Scientist: The target is a glutathione S-transferase from Mycobacteriales, and the binder is a nanobody.

Target sequence: MDAPDTAIPNAHKLVHMCTRDEWDRARAAGDRRPESLEAEGFVHLSAPRQVHLPANRLFSGRDDVVLLWLDPELLGAPVKWEPGVPSDPESMRFPHLYGPLPTRAVVSVSAYRPGPDGSYPELSE

Starting nanobody: EVKLVESGGGLVQPGGSLRLSCAASGFSISGYLMGWYRQTPGKQRDLVADIAIRRFTFYGDSVKGRFTISRDNTKNTVYLQMNSLKPEDTAVYYCARLEASDGSLRPYWGQGTQVTVSS

Here is the predicted structure of the unmutated complex.
Amino acid sequence: MDAPDTAIPNAHKLVHMCTRDEWDRARAAGDRRPESLEAEGFVHLSAPRQVHLPANRLFSGRDDVVLLWLDPELLGAPVKWEPGVPSDPESMRFPHLYGPLPTRAVVSVSAYRPGPDGSYPELSE
Amino acid sequence: EVKLVESGGGLVQPGGSLRLSCAASGFSISGYLMGWYRQTPGKQRDLVADIAIRRFTFYGDSVKGRFTISRDNTKNTVYLQMNSLKPEDTAVYYCARLEASDGSLRPYWGQGTQVTVSS
Repeated sequence: MDAPDTAIPNAHKLVHMCTRDEWDRARAAGDRRPESLEAEGFVHLSAPRQVHLPANRLFSGRDDVVLLWLDPELLGAPVKWEPGVPSDPESMRFPHLYGPLPTRAVVSVSAYRPGPDGSYPELSE
Repeated sequence: EVKLVESGGGLVQPGGSLRLSCAASGFSISGYLMGWYRQTPGKQRDLVADIAIRRFTFYGDSVKGRFTISRDNTKNTVYLQMNSLKPEDTAVYYCARLEASDGSLRPYWGQGTQVTVSS
């Protein structure tokens, strides 16, 4: 069965950034439990349209980042849209998954690399 | 020993300008996300601005367009240029070294410098 024209659009998916090694470990374990889950109670996610913002802010200088593209219906725990950290402005909200990230929710994985200017590109094409 | 020393605070009238400096020692800022935060009594520290290793900047809503964060890695110093100051900008301003992991931020704080905007 070919994917229908109504396959979940990228704009309705969520993404999670991690390193390639972290994804390899998560795949073997069946879920991803980043330090934020223990320390903050949630896993950091992004909408695709916004992921370049935390990438450039927090992941600058890396070459090993991958995007885990997620079906929100398969996450299995609440998602709350809040500032990335409590000290961030209320106008900049990101999805936080209040539970481990199950690998069954990952529908594809892509490399996410800075362009020639060292900046992570906006995901629009 | 890692130290962050803020300077440049003081009393200024509304509409005025100040430039804060954060001199780092014991490490090179070139490898770190660096930031400015502010705090009024009884409240948590709020982000003012941060600047990534590759100089991408991020600003709090109330200061965007008025404040500019910058870094000079050769002087191991971070700056905050504050223009069009308002009484609401009155706070203790803290420099921070920020370690980012999995989307979380873990700050190492400076001692702070008082900024007071009052007529």

Which part of the target does the nanobody face?

Colleague: A surface of helices and loops, including target residues 32–44, 53–60 and 86–92. Numbering runs sequentially along each chain, not by an antibody scheme. All structures and outcomes here are computed, not measured. Each design makes one swap in the baseline, the best design so far, and is compared with it.

Scientist: Is predicted binding worse or better with F56P, in CDR2?

Colleague: Much worse. The binder's F56 rests against target N56, and with proline no reliable pose emerges. Losing the ring and constraining the backbone may both contribute.

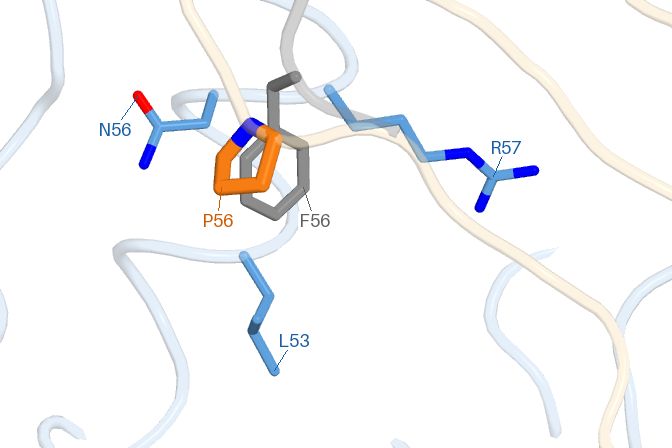
F56P laid onto the baseline pose, with the old side chain gray, the new one orange, and target L53, N56 and R57 blue. In every panel, a dashed line is a polar contact in that particular model; the text follows the consensus of the predictions, so the two can differ.

Scientist: Consider S104D, in CDR3. Does it raise, lower, or preserve binding?

Colleague: It lowers predicted binding. The serine hydrogen-bonds to target H44, while the aspartate design's placement is uncertain. Nearby target E35 and E40 may repel the added negative charge.

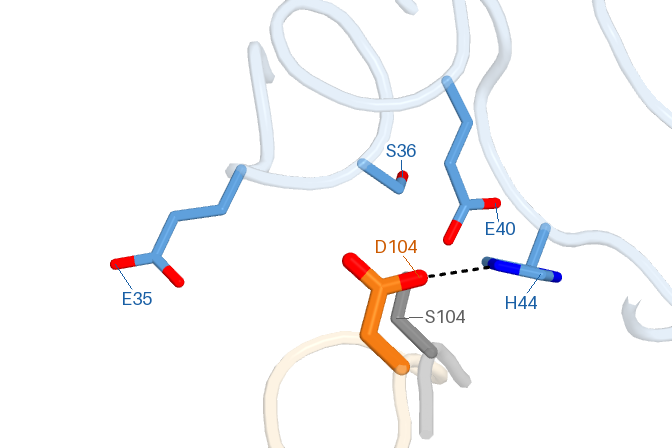
S104D with target E35, S36, E40 and H44.

Scientist: Rate L105N, also in CDR3, as positive, negative, or null for affinity.

Colleague: Strongly negative, by prediction. The leucine touches target L58 and V85, and the asparagine design has no dependable pose. A polar amide probably suits those greasy neighbors poorly.

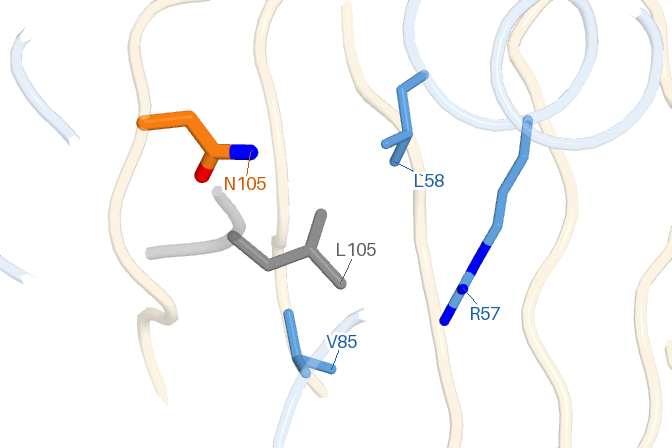
L105N laid onto the baseline pose, with target R57, L58 and V85.

Scientist: What's the binding verdict on R106E, next along the loop?

Colleague: Unfavorable: much weaker predicted binding. The arginine forms a salt bridge with target E35. Reversing its charge likely turns attraction into repulsion, although the new complex is too uncertain to show that.

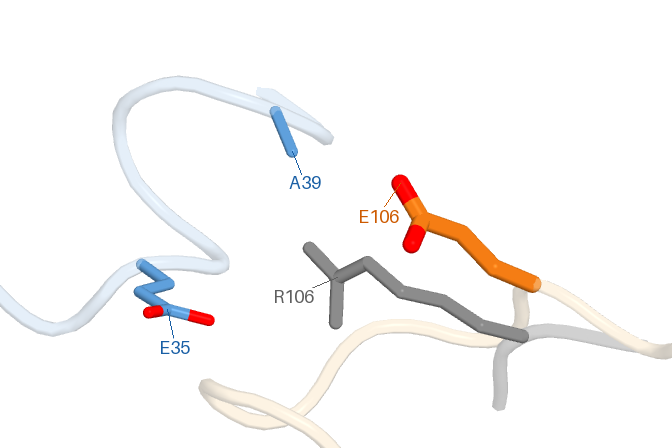
R106E laid onto the baseline pose, with target E35 and A39.

Scientist: Tell me whether A100Y, in CDR3, affects binding.

Colleague: It seems to: predicted binding improves, and this becomes the baseline. Alanine reaches target L58, whereas tyrosine also reaches F59, plausibly covering more hydrophobic surface. Other contacts shift too. Binder D102 gains a salt bridge with target R32 but comes near the like-charged E22, while binder S104 and L105 lose their contacts with target H44 and L58, respectively.

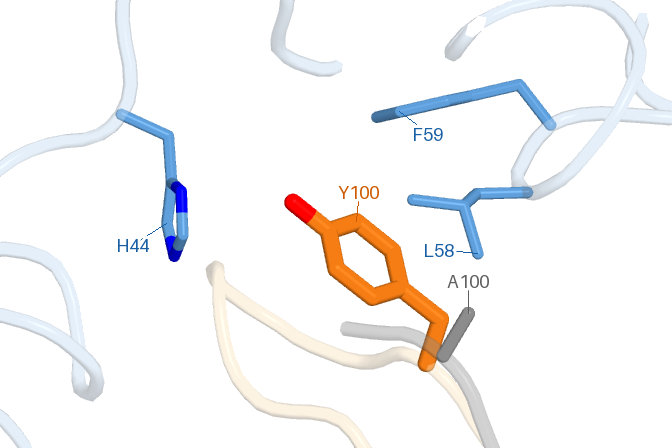
A100Y with target H44, L58 and F59.

Scientist: Would S104L strengthen the binder's grip?

Colleague: Yes, it strengthens modelled binding and joins Y100 in the baseline. Serine only grazes target E35, S36, A39 and E40, while leucine settles against them. Its longer side chain seems to fill space along that helix without adding charge. Elsewhere, binder F58 gains contact with target D88.

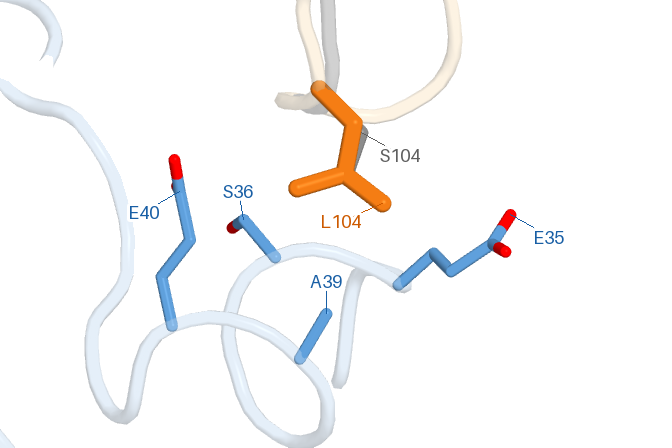
S104L with target E35, S36, A39 and E40.

Scientist: Is binding worse or better with D102Y, in CDR3?

Colleague: Far worse, as computed. Despite lying near target E22 and E35, the aspartate forms a salt bridge with R32, touches P34 and hydrogen-bonds to the backbone of E35 and S36. Tyrosine keeps only a backbone bond to E35. Binder G103 also loses its bond to target H44, suggesting that the aspartate helps position the loop.

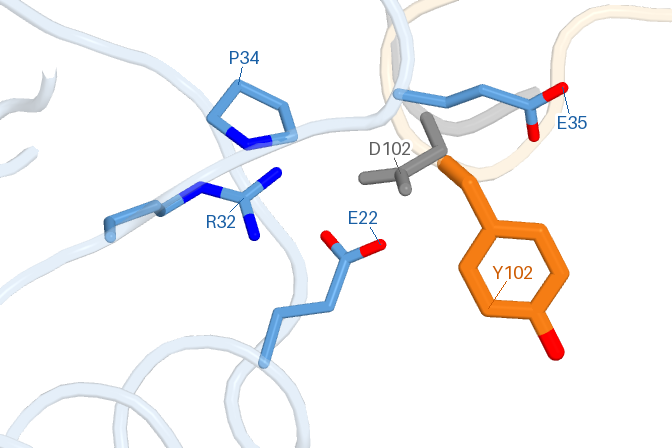
D102Y with target E22, R32, P34 and E35.

Scientist: Consider Y100R. Does it raise, lower, or preserve binding?

Colleague: It lowers expected binding. Arginine keeps contact with target F59 and adds a salt bridge to E22, but it leaves L58 and approaches the positive R32. The new charge pair apparently does not repay those costs.

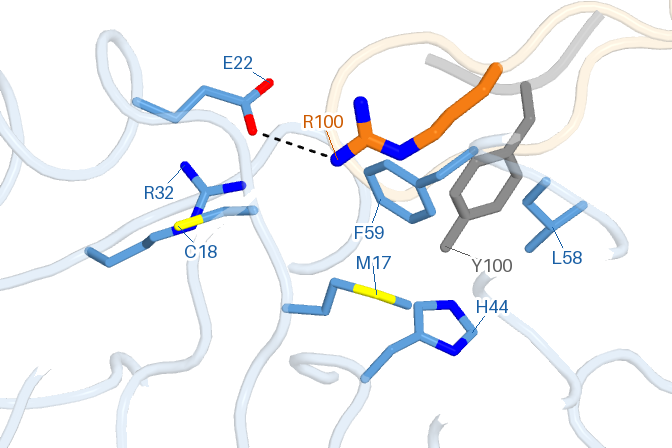
Y100R with target M17, C18, E22, R32, H44, L58 and F59.

Scientist: Rate Y100D as positive, negative, or null for affinity.

Colleague: Very negative in the prediction, with no trustworthy pose. A short, charged aspartate is probably a poor substitute for a ring lying against target L58 and F59.

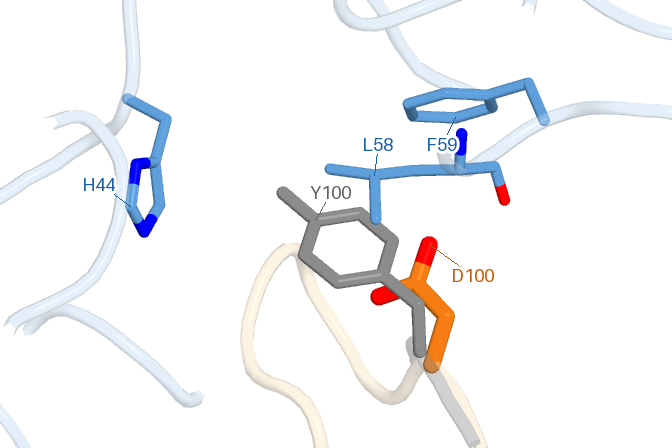
Y100D laid onto the baseline pose, with target H44, L58 and F59.

Scientist: What's the verdict on D50T, in CDR2?

Colleague: Unfavorable: computed binding is far weaker. The aspartate lies against target R57 and forms a salt bridge with it. Neutral threonine cannot supply that pairing, which may be why this design has no clear placement.

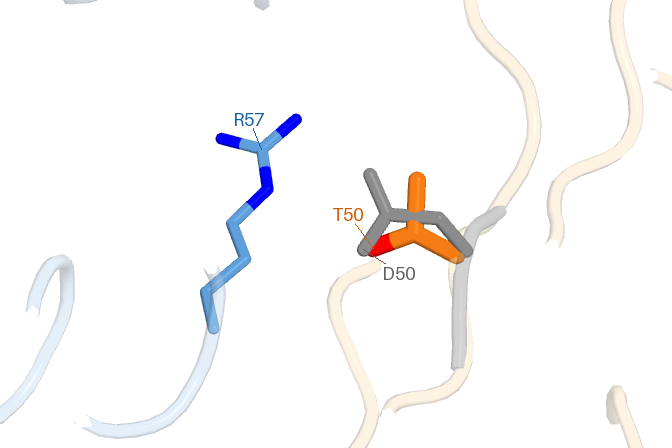
D50T laid onto the baseline pose, with target R57.

Scientist: Tell me whether L104F affects binding.

Colleague: It seems to: predicted binding weakens. Phenylalanine meets target E35, S36, A39 and E40 just as leucine does, so the local contacts don't explain the drop. Farther away, binder A52 loses touch with target R57.

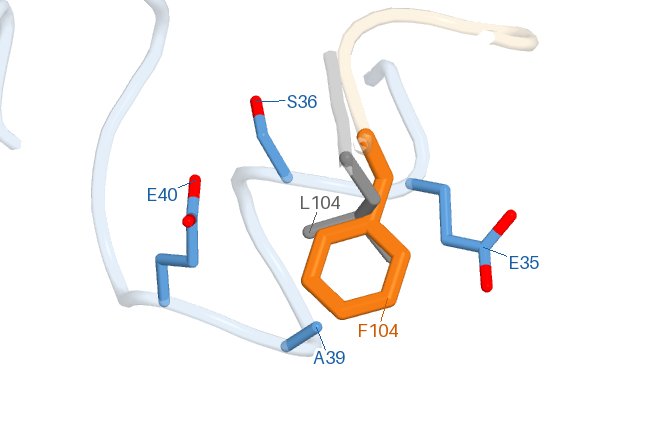
L104F with target E35, S36, A39 and E40.

Scientist: Would A52W, in CDR2, strengthen the grip?

Colleague: No, it greatly weakens the modelled grip and leaves the pose unresolved. The small alanine already touches target R57, so there may be no room for tryptophan.

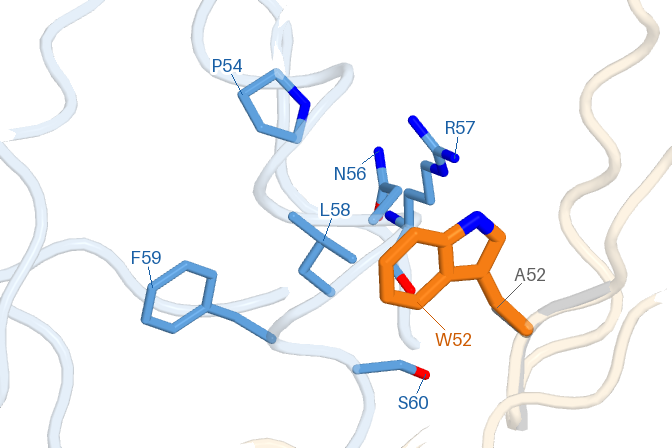
A52W laid onto the baseline pose, with target P54, N56, R57, L58, F59 and S60.

Scientist: Is binding worse or better with F58V, also in CDR2?

Colleague: Far better by prediction, and the baseline takes it up. Phenylalanine contacts target R57, D88, P89 and M92, while valine keeps only R57 and M92. However, binder F56 now reaches target L53 and R57, and binder D61 gains a hydrogen bond to the backbone of target E90. The smaller side chain may let its neighbors seat more closely.

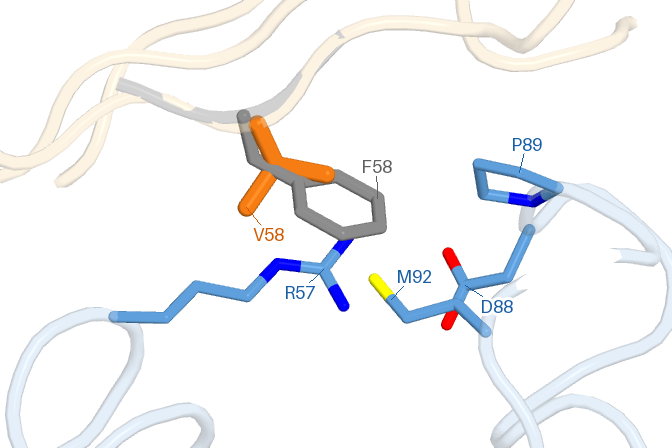
F58V with target R57, D88, P89 and M92.

Scientist: Consider L33I, in CDR1. Does it raise, lower, or preserve binding?

Colleague: It preserves predicted binding. Leucine skims target R57 and L58, and isoleucine sits more firmly against L58. That small hydrophobic adjustment seems to matter little, so the baseline keeps leucine.

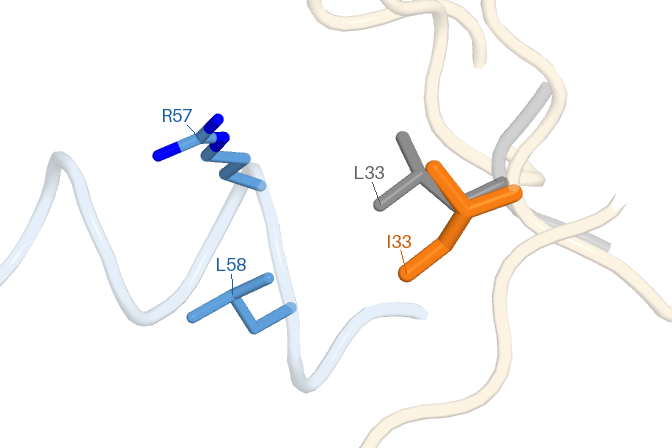
L33I with target R57 and L58.

Scientist: Rate G103Q, in CDR3, as positive, negative, or null for predicted affinity.

Colleague: Null, most likely, so glycine stays. Glutamine retains the backbone hydrogen bond to target H44, adds bonds to H16, S36 and the H44 backbone, and touches P34. But binder D102 loses a backbone bond to target S36, and binder D61 loses contact with target P89. The gains and losses may cancel.

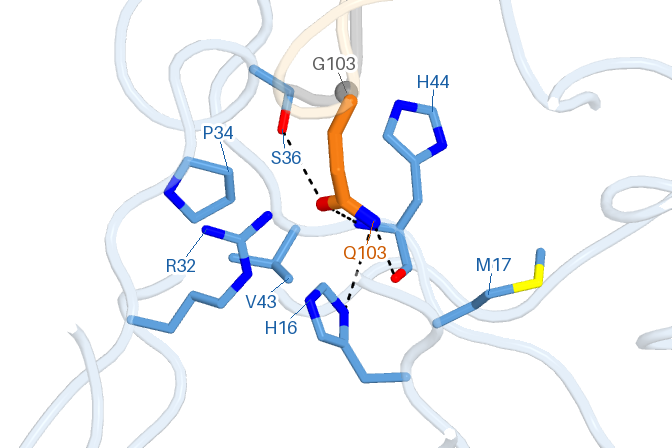
G103Q with target H16, M17, R32, P34, S36, V43 and H44.

Scientist: What's the verdict on D50T now that the baseline carries V58?

Colleague: Unfavorable: again much weaker predicted binding, with no reliable pose. The aspartate's salt bridge to target R57 appears to matter in this background too.

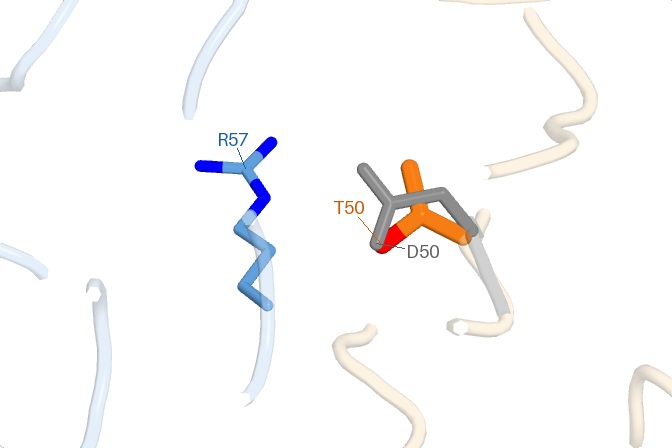
D50T laid onto the baseline pose, beside target R57.

Scientist: Tell me whether D50E affects binding.

Colleague: It seems to: computed binding weakens. Glutamate keeps the salt bridge with target R57, but binder A52 loses contact with that arginine, and binder D61 loses its bond to target E90. The charge fits, but the extra length may displace neighbors.

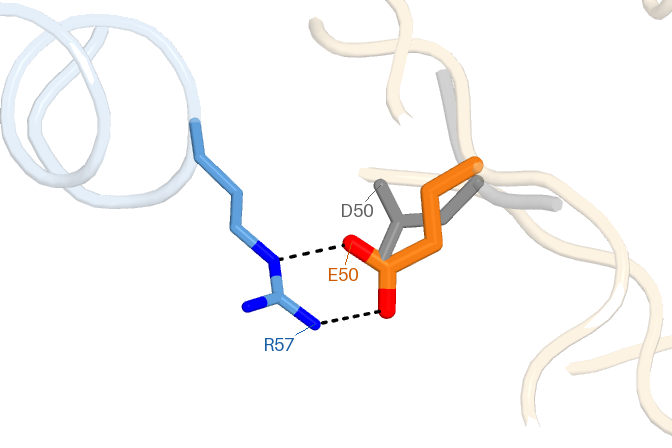
D50E with target R57.

Scientist: Would Y100H strengthen the grip?

Colleague: No, predicted binding stays roughly where it is, and the baseline keeps tyrosine. Histidine also lies against target L58 and F59, suggesting that a flat ring matters more here than tyrosine's hydroxyl.

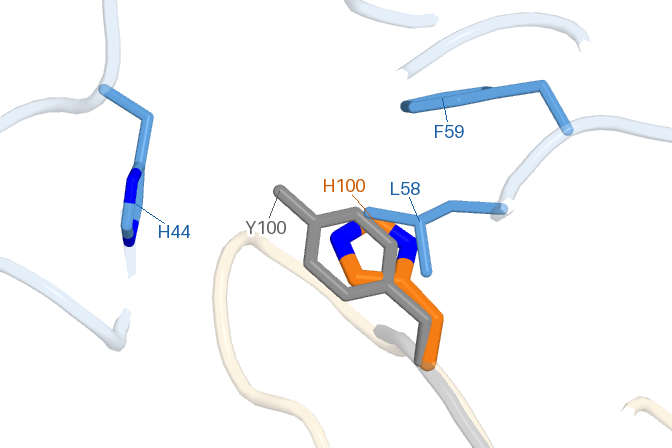
Y100H with target H44, L58 and F59.

Scientist: Which design ranks highest overall?

Colleague: The one carrying A100Y, S104L and F58V. Its predicted binding is far better than the starting design's and its interface is modelled with confidence, though whether it really binds is unknown.

Its sequence: EVKLVESGGGLVQPGGSLRLSCAASGFSISGYLMGWYRQTPGKQRDLVADIAIRRFTVYGDSVKGRFTISRDNTKNTVYLQMNSLKPEDTAVYYCARLEYSDGLLRPYWGQGTQVTVSS

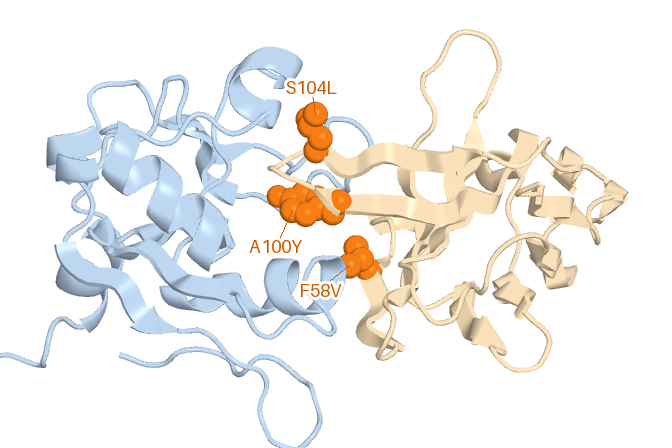
The whole final complex, with the target pale blue, the binder pale orange, and the changed side chains V58, Y100 and L104 as orange spheres.

Scientist: So what does this target want from a binder?

Colleague: The predictions favor a close fit around target R57. In the binder's CDR2, that means a short acid at 50, a small residue at 52, phenylalanine at 56 and a compact hydrophobic residue at 58. Framework L47 and D61 add hydrogen bonds to the target loop spanning S87 to S91, though no swap tests them.

In CDR3, they favor a ring at 100, tyrosine or histidine, against target L58 and F59. They also favor leucine at 104 along the helix bearing target E35, and keeping leucine at 105. Charges do best with a matching partner, as binder D102 has in target R32 and binder R106 in target E35.

They disfavor removing or reversing the charges at binder positions 50, 102 and 106, and lengthening the acid at 50. They also argue against proline at 56, bulky rings at 52, 58 or 104, aspartate at 100 or 104, arginine at 100 and asparagine at 105. Extra contacts alone do not ensure better predicted binding, so judge each side chain by how its neighbors fit as well.